Reading a Designed Binder Against an Ester Cyclase, One Round at a Time

The target is an ester cyclase from Actinomycetes, and the chain shown may be one domain of it. The binder is a small helical protein of 69 residues.

Target sequence: MSAIENKAVVQEFYDQWNAGTIDFERLVDADVANHQPDRDPERGLDNFRRAIQGVVTAVPDSKWTTIRLIAEGDLVVCHNTWSGTYGGDVFRGIPTVEGSRFSVEHVHIYRLTEGRIAEHWVVRDDLGMMVQIGAVSTPK
Starting binder sequence: SEKKILDYVIEVHLNQLKGFLSEKTRKKLRKYYLKEKDKKPLKELIYLMQLFSLDLVKPVLKKSNFFKS

Predicted starting complex, target first:
């Protein structure tokens, strides 16, 4: 698949997320690996779907806004904004102010295989999010 | 080339830290990531950035190895 086609798959994934209509079987490889920083990747479409449902549960009004897509080989980097209203009172073990609105930038890295998302990594702005939802204060 | 995609990821990561780290510290961290990208596979570099960000959100912010050197 070309770099243009791979970027289109990643953009369509976020468009479908925003619409609540993600076609996982078309866009995502059945053996997708969702990488985590402190443990083995979660594998398989069911786990990937469950991870996304967790985000939707915590932030029902999630919206992804693409800043830039960059493709190189079989990799696509999506630099985007994640925004919404945080519906929980705990974030990563730290108490928060329920109902806080936030807008943070993420960098998502995808590997595509035959036009489907096969691997995923993310560099999140958890510190920025925690400040916006009341879990921590900005250092002086 | 592949190094430009990583340079972009590194810069987005460092920009997220502007409110929390001095420009001097971010310059040191940039040098560190640019050095490590030549030594590590993509997934290890991404994990390094993710772990560093997690350290900053935990109550151990002042314990970061990179802010002392």
């Amino acid at each position: 698949m070309s770099a243009i086609e791979n970027k289109a798959v990643v953009q369509e994934f976020y468009d479908q997320w925003n619409a609540g209509t993600i076609d996982f079987e078309r866009l995502v490889d059945a053996d997708v690996a969702n990488h985590q920083p402190d443990r083995d990747p979660e594998r398989g479409l069911d786990n990937f779907r469950r991870a996304i449902q967790g985000v939707v549960t915590a932030v029902p009004d999630s919206k992804w806004t693409t800043i830039r897509l960059i493709a190189e080989g079989d990799l696509v980097v999506c630099h985007n904004t994640w925004s919404g209203t945080y519906g929980g009172d705990v974030f990563r073990g730290i108490p928060t102010v329920e109902g806080s609105r936030f807008s943070v930038e993420h960098v998502h890295i995808y590997r595509l295989t035959e036009g489907r998302i096969a691997e995923h990594w993310v560099v999140r702005d958890d510190l920025g999010m925690m400040v916006q939802i009341g879990a921590v204060s900005t250092p002086k | 080339s592949e190094k430009k995609i990583l340079d972009y990821v590194i810069e987005v990561h460092l920009n997220q830290l502007k409110g929390f780290l001095s420009e001097k510290t971010r310059k040191k961290l940039r040098k560190y990531y640019l050095k490590e990208k030549d030594k590590k596979p993509l997934k290890e570099l991404i994990y390094l950035m993710q772990l560093f960000s997690l350290d900053l959100v935990k109550p151990v912010l002042k314990k970061s190895n990179f802010f002392k050197s």

The site on the target combines three surfaces. Its strands offer nonpolar side chains such as Ile70, Leu75, Val77, Val107, Ile109 and Val123, with Trp121 among them and the polar or charged Arg68, Glu72, His79 and Glu105 close by. A helix adds Leu127, Met130 and Val131, and loops add Pro37 and Asp125. The binder meets this site mainly with its first and third helices.

Both the structures and the verdicts here are computed; nothing has been measured. In each round, mutations are made to the parent sequence, the best design so far, and the result is compared with it.

Problem: Y8D and H13F change the first helix, and F20V changes the loop after it. What happens when Tyr8 becomes small and acidic while His13 gains a nonpolar ring and Phe20 shrinks?

Solution: The triple mutant comes out behind in the prediction, so the parent sequence stays. In the parent, Tyr8 packs on the target's Arg68, Ile70 and His79 and hydrogen-bonds to His79. His13 packs on Val123, and Phe20 on Leu127, Val131 and Pro139. The mutant's placement is too uncertain to compare contacts. Losing the Tyr8 ring may contribute, but the three changes cannot be separated.

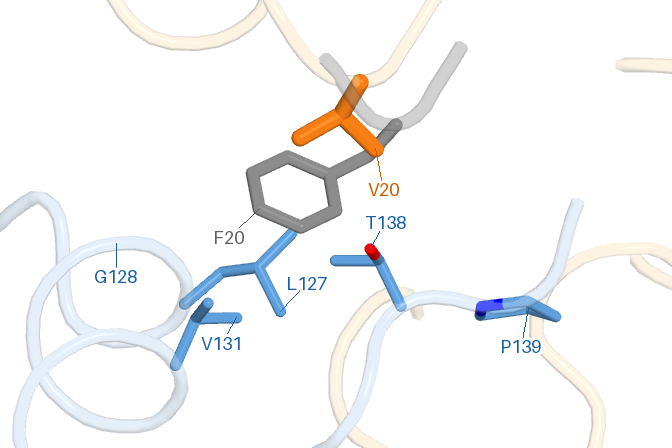
F20V beside the target's Leu127, Gly128, Val131, Thr138 and Pro139, with the old side chain gray, the new one orange and the target's residues blue. The close-ups each come from a single predicted structure, whose polar contacts are dashed; the text counts only contacts that most of the models share.

Problem: Y8K puts a flexible, positive side chain in the first helix, and Y47F removes a hydroxyl from the third. Can the interface accommodate both?

Solution: Predicted binding is weaker, and neither mutation is kept. Tyr47 packs on the target's Pro37, which Phe could plausibly still do. Lys8 has no ring and brings positive charge toward Arg68, a likely handicap, though the model gives no reliable pose to confirm it.

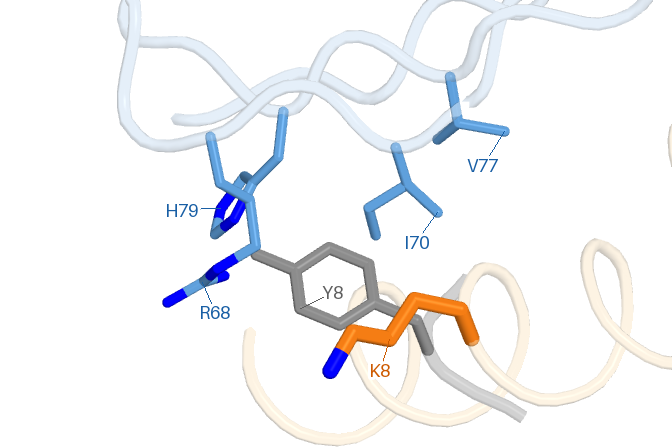
Y8K beside the target's Arg68, Ile70, Val77 and His79.

Problem: Two third-helix positions change together: Y47Q swaps a ring for an amide, and V57W swaps a small side chain for a very large one. Does the balance shift?

Solution: It hardly moves; the prediction calls the pair level with the parent sequence, which is retained. Gln47 replaces packing on Pro37 with a side-chain hydrogen bond to that residue's backbone. Trp57 keeps Val57's contacts with Leu127 and Met130 and adds Arg92 and Asp126. Wider contact does not by itself mean stronger predicted binding.

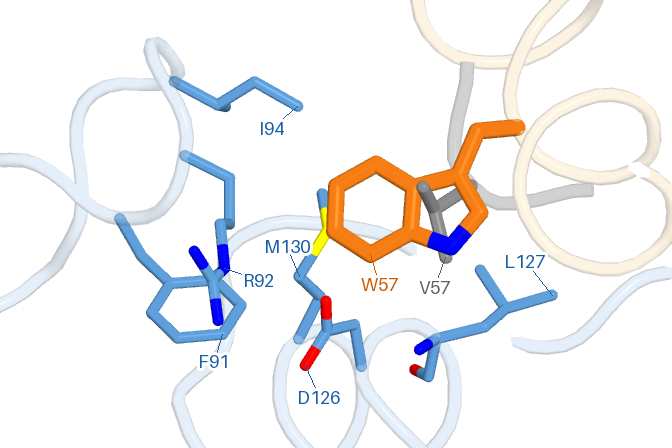
V57W beside the target's Phe91, Arg92, Ile94, Asp126, Leu127 and Met130.

Problem: Y8L makes the first helix more nonpolar, while K43W and L51F add rings to the third. Is more nonpolar surface useful here?

Solution: This combination is predicted to impair binding, and the parent sequence carries on. There, Lys43 packs on the target's Trp121, and Leu51 only grazes Pro37. Leu8 could still pack but cannot form Tyr8's hydrogen bond to His79, which may matter. Without a dependable pose, the fate of the other two positions is unknown.

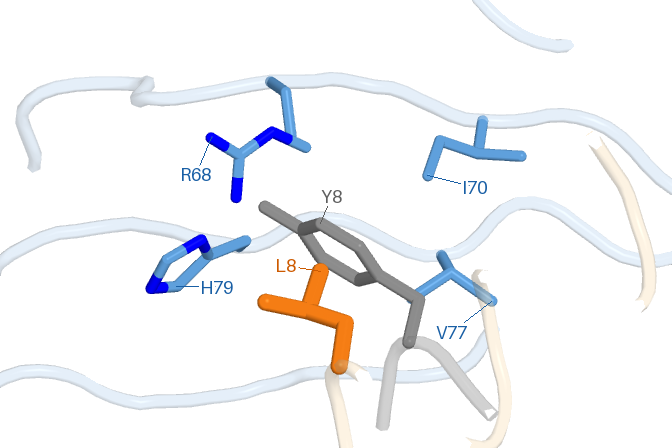
Y8L beside the target's Arg68, Ile70, Val77 and His79.

Problem: E2D shortens an acid near the start of the first helix, and F20A cuts the loop's ring down to a methyl group. How much does the interface depend on them?

Solution: Little, it seems: the double mutant ranks about the same, and the parent sequence is unchanged. Glu2's backbone hydrogen bond to the target's Glu72 gives way to a marginal contact, and Ala20 touches nothing steadily. But the binder shifts, letting Leu61 pack on Met130 and Phe66 on Ile94, which may offset the losses.

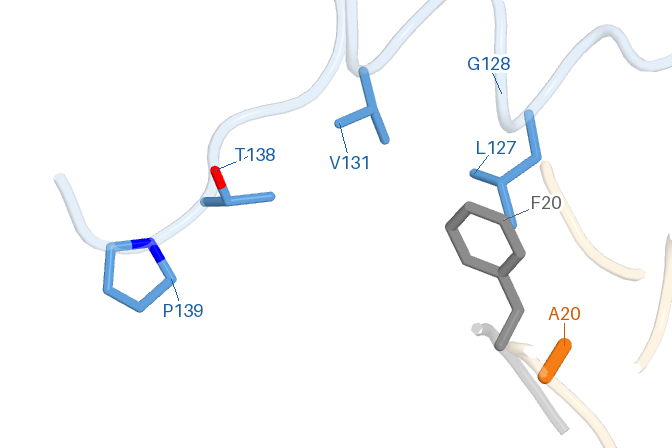
F20A beside the target's Leu127, Gly128, Val131, Thr138 and Pro139.

Problem: S1K adds charge at the binder's first residue, Y8H exchanges one polar ring for a smaller one, and K43R keeps its positive charge. Is His a fair substitute for Tyr?

Solution: The trio comes out behind, and none of it is carried forward. Ser1 had contributed a backbone hydrogen bond to the target's Glu72. His8 is aromatic and polar but smaller than Tyr, so it may fill the space near Arg68, Ile70 and His79 less well. The pose is again unclear, and the blame is shared.

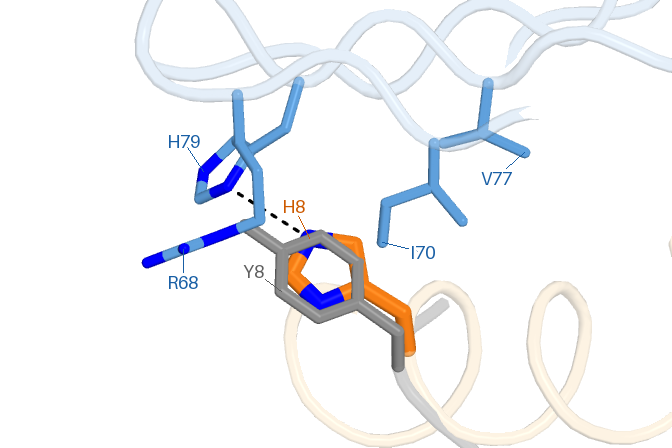
Y8H beside the target's Arg68, Ile70, Val77 and His79.

Problem: S1G removes a side chain at the start of the binder, and Y8M places a long, flexible, nonpolar one in the first helix. Can Met do Tyr's work?

Solution: Predicted binding is weaker with this pair, so the parent sequence remains. Met can pack on nonpolar neighbors but has neither the ring nor the hydroxyl that Tyr8 uses at His79. That is a plausible reason, not a proven one, since Gly1 changed too and no trustworthy pose emerges.

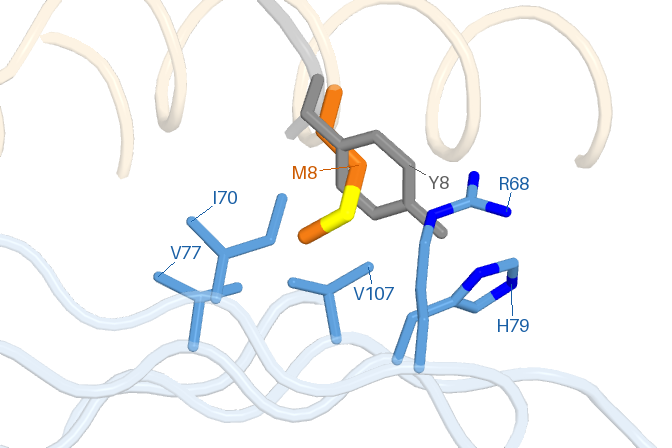
Y8M beside the target's Arg68, Ile70, Val77, His79 and Val107.

Problem: Y8H returns, now with V12A one turn further along the first helix and L42Q in the third. What do a smaller ring, a smaller nonpolar side chain and a polar replacement do together?

Solution: Together they are predicted to impair binding, and the parent sequence holds. Val12 packs on the target's His79 and Val107, and Leu42 on Leu75. Ala offers less surface and Gln is more polar, so nonpolar packing probably suffers, but the uncertain pose leaves this untested.

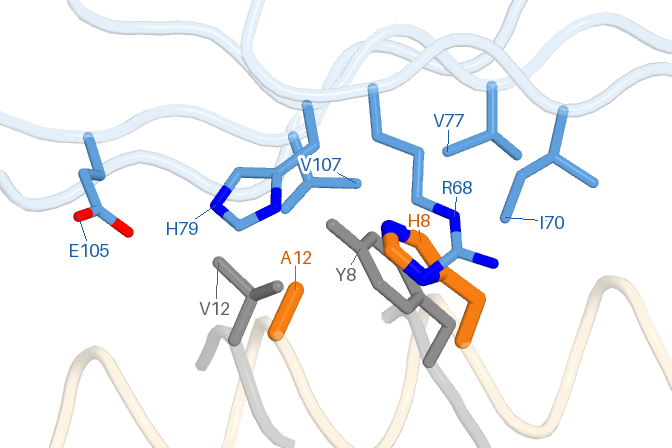
Y8H and V12A beside the target's Arg68, Ile70, Val77, His79, Glu105 and Val107.

Problem: Q16N shortens an amide at the end of the first helix, and K43E reverses a charge in the third. What do these two changes do?

Solution: The pair comes out far ahead in the prediction and becomes the new parent sequence. Yet the direct contacts barely change: Asn16 keeps the side-chain hydrogen bond to the backbone of Glu105 and the packing on Asp125, and Glu43 still packs on Trp121. Elsewhere, Phe20 gains Gly128, Leu42 gains Trp121 and Tyr47 gains Asp38, while Ser1 loses its backbone bond to Glu72. These contacts do not fully explain so large a gain, nor show which mutation drives it.

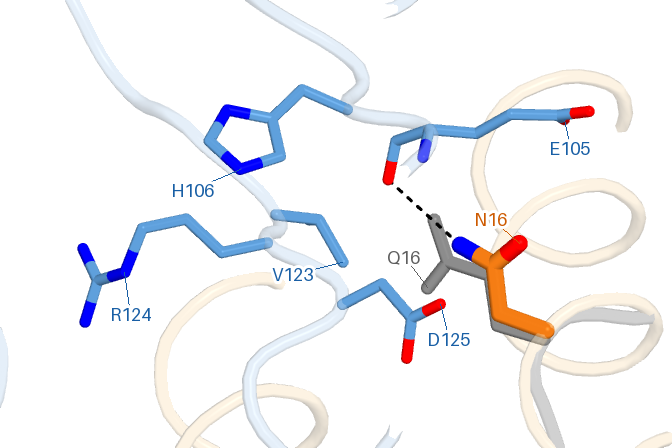
Q16N beside the target's Glu105, His106, Val123, Arg124 and Asp125.

Problem: L42W and Y47K both fall in the third helix, one adding a large ring system and the other replacing a ring with a charged chain. Where does that leave the helix?

Solution: It comes out ahead, and both mutations join the parent sequence. Leu42 packed on the target's Trp121; Trp42 reaches Leu75 and Ile109 as well, and its larger aromatic surface may help. Lys47 keeps Pro37 but leaves Asp38. Leu51, Val60 and Leu61 gain contacts with Pro37, Val136 and Ile94, while Ile5 loses a backbone hydrogen bond to Glu72. The credit stays shared.

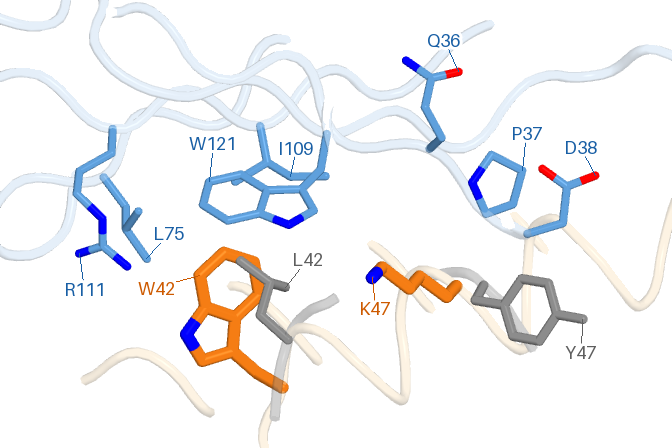
L42W and Y47K beside the target's Gln36, Pro37, Asp38, Leu75, Ile109, Arg111 and Trp121.

Problem: N16Q restores the longer amide, and W42F trims the large ring system to a single ring. Are these close relatives interchangeable?

Solution: Not in this pairing: predicted binding is far weaker, and the parent sequence stays. Oddly, Phe42 still packs on Leu75, Ile109 and Trp121, and Gln16 even adds a hydrogen bond to the backbone of Val123. Ile46 loses Ile109, Met49 loses Val123, and Glu43 now lies near the target's Glu119, where like charges may repel. The contacts alone do not account for the size of the drop.

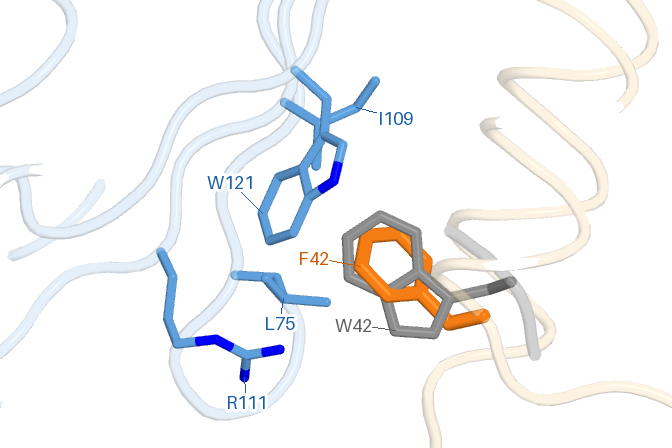
W42F beside the target's Leu75, Ile109, Arg111 and Trp121.

Problem: I5A shrinks a nonpolar side chain in the first helix, and L56K puts a charge in place of another in the third. How costly is losing nonpolar bulk at both?

Solution: Very costly, by the prediction: the double mutant ranks far behind and is dropped. Ala5 regains a backbone hydrogen bond to Glu72 but no longer packs on Val77. Lys56 loses Leu56's hold on Leu127, and Lys47 also leaves Pro37. Lost nonpolar packing is the likely reason, without saying which position matters more.

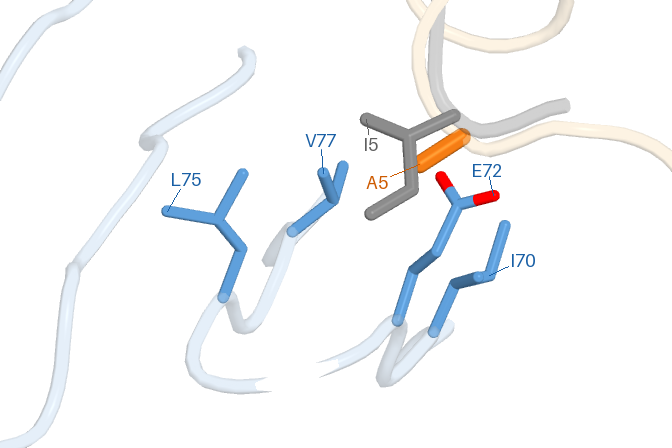
I5A beside the target's Ile70, Glu72, Leu75 and Val77.

Problem: S1V, K4E and I5M rework the start of the binder, with a nonpolar first residue, a reversed charge, and a longer, more flexible side chain at position 5. What does this end of the interface make of them?

Solution: The triple mutant is predicted to improve binding and becomes the parent sequence. Val1 keeps the backbone hydrogen bond to Glu72, and residue 4 has no steady target contact before or after. Met5 extends Ile5's packing on Glu72 and Val77 to Ile70, Ala71 and Leu75. That longer reach is a reasonable explanation, though the three were not tested apart.

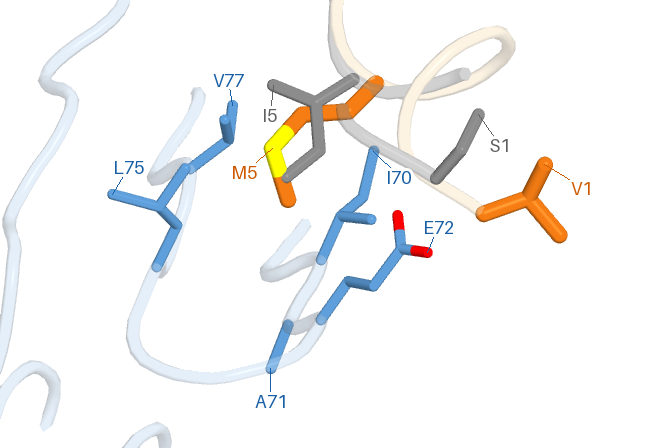
I5M and S1V beside the target's Ile70, Ala71, Glu72, Leu75 and Val77.

Problem: E2W brings a large ring system to the first helix, and F20K trades the loop's ring for a positive charge. Does a new kind of contact pay?

Solution: It roughly breaks even; the prediction separates the two designs by too little to matter, and the parent sequence is kept. Trp2 packs on Leu75, where Glu2 made only slight contact with Glu72. Lys20 forms a salt bridge with the target's Asp125 and keeps Leu127, but gives up Gly128 and Val131. Gains and losses may simply cancel.

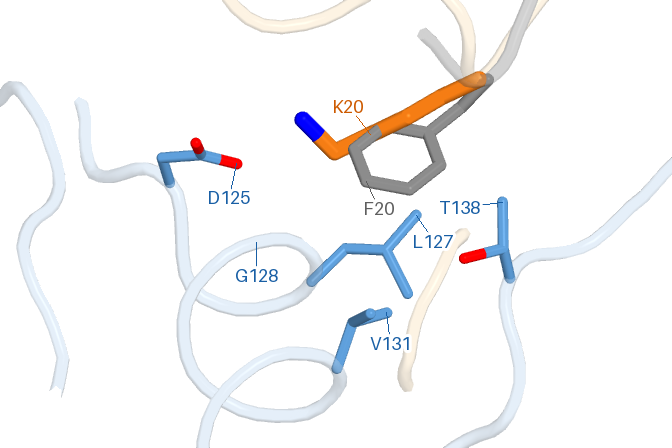
F20K beside the target's Asp125, Leu127, Gly128, Val131 and Thr138.

Problem: V60I adds a little nonpolar bulk to the third helix, and F67Q makes the fourth more polar. Do these outer positions matter?

Solution: No real difference appears, so the parent sequence stands. Ile60 packs on the target's Val136 just as Val60 did, and residue 67 has no steady contact in either version. Similar contacts fit a similar result.

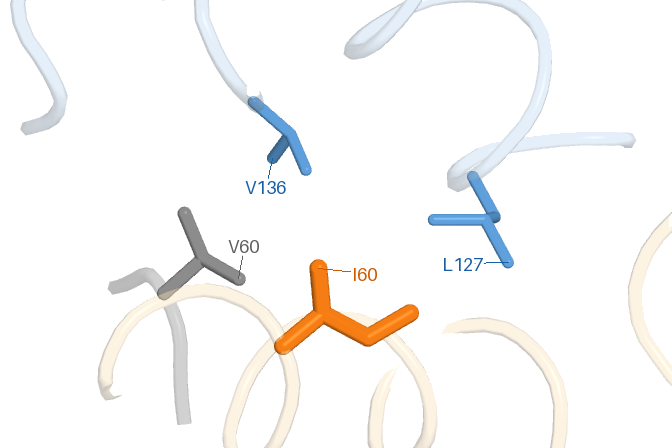
V60I beside the target's Leu127 and Val136, with the old binder laid onto the new pose.

Problem: Y8K is tried in the current parent, alongside F20I in the loop. Does the altered background make Lys8 acceptable?

Solution: No, the pair comes out behind and is not adopted. This time the contacts are visible: Lys8 sits near Arg68, and their like charges probably repel, while Tyr8's packing and its bond to His79 are gone. Ile20 keeps only Leu127. Met5 loses Ala71 and Leu75, and Val9 loses Val77, despite new contacts from Val1 to Ile109 and Ile46 to Val123.

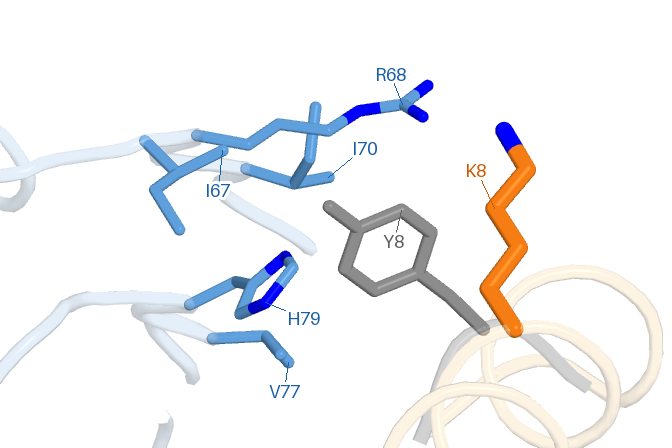
Y8K beside the target's Ile67, Arg68, Ile70, Val77 and His79.

The best design overall is therefore the parent sequence set by S1V, K4E and I5M, which also carries Q16N, K43E, L42W and Y47K. It is predicted to bind far more strongly than the start.

Final binder sequence: VEKEMLDYVIEVHLNNLKGFLSEKTRKKLRKYYLKEKDKKPWEELIKLMQLFSLDLVKPVLKKSNFFKS

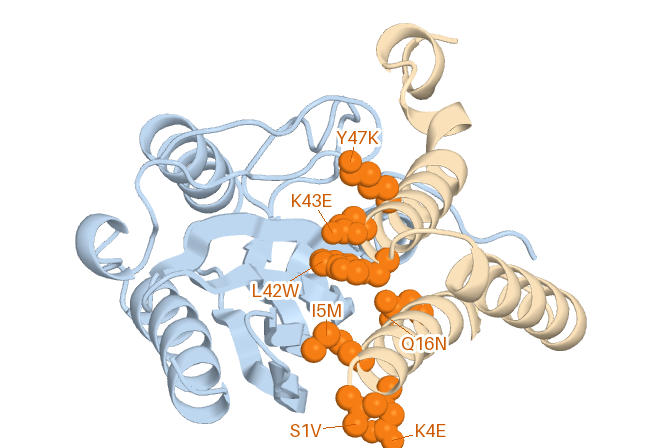
The whole final complex, with the target pale blue, the binder pale orange, and the side chains that differ from the start shown as orange spheres.

What does this target want from a binder? The predictions favor Tyr at position 8, where a ring and a hydrogen-bonding group meet Arg68, Ile70 and His79. Asp, Lys, Leu, His and Met all fall behind there, though always with other mutations alongside. Along the strands, they favor a long nonpolar side chain at position 5 and a large aromatic one at 42. Nonpolar residues at 12 and 56 also look worth keeping, though neither was tested alone. Asn16 and Glu43 belong to the strongest combination, but their separate value is unresolved. Position 47 meets Pro37 and accepts Gln or Lys in designs that hold level or improve. Position 20 is forgiving: Ala and Lys roughly hold level, and its Val and Ile versions fell behind only alongside changes to Tyr8. The things to avoid are positive charge beside Arg68, loss of nonpolar bulk against the strands and Leu127, and the assumption that more contacts always raise predicted binding.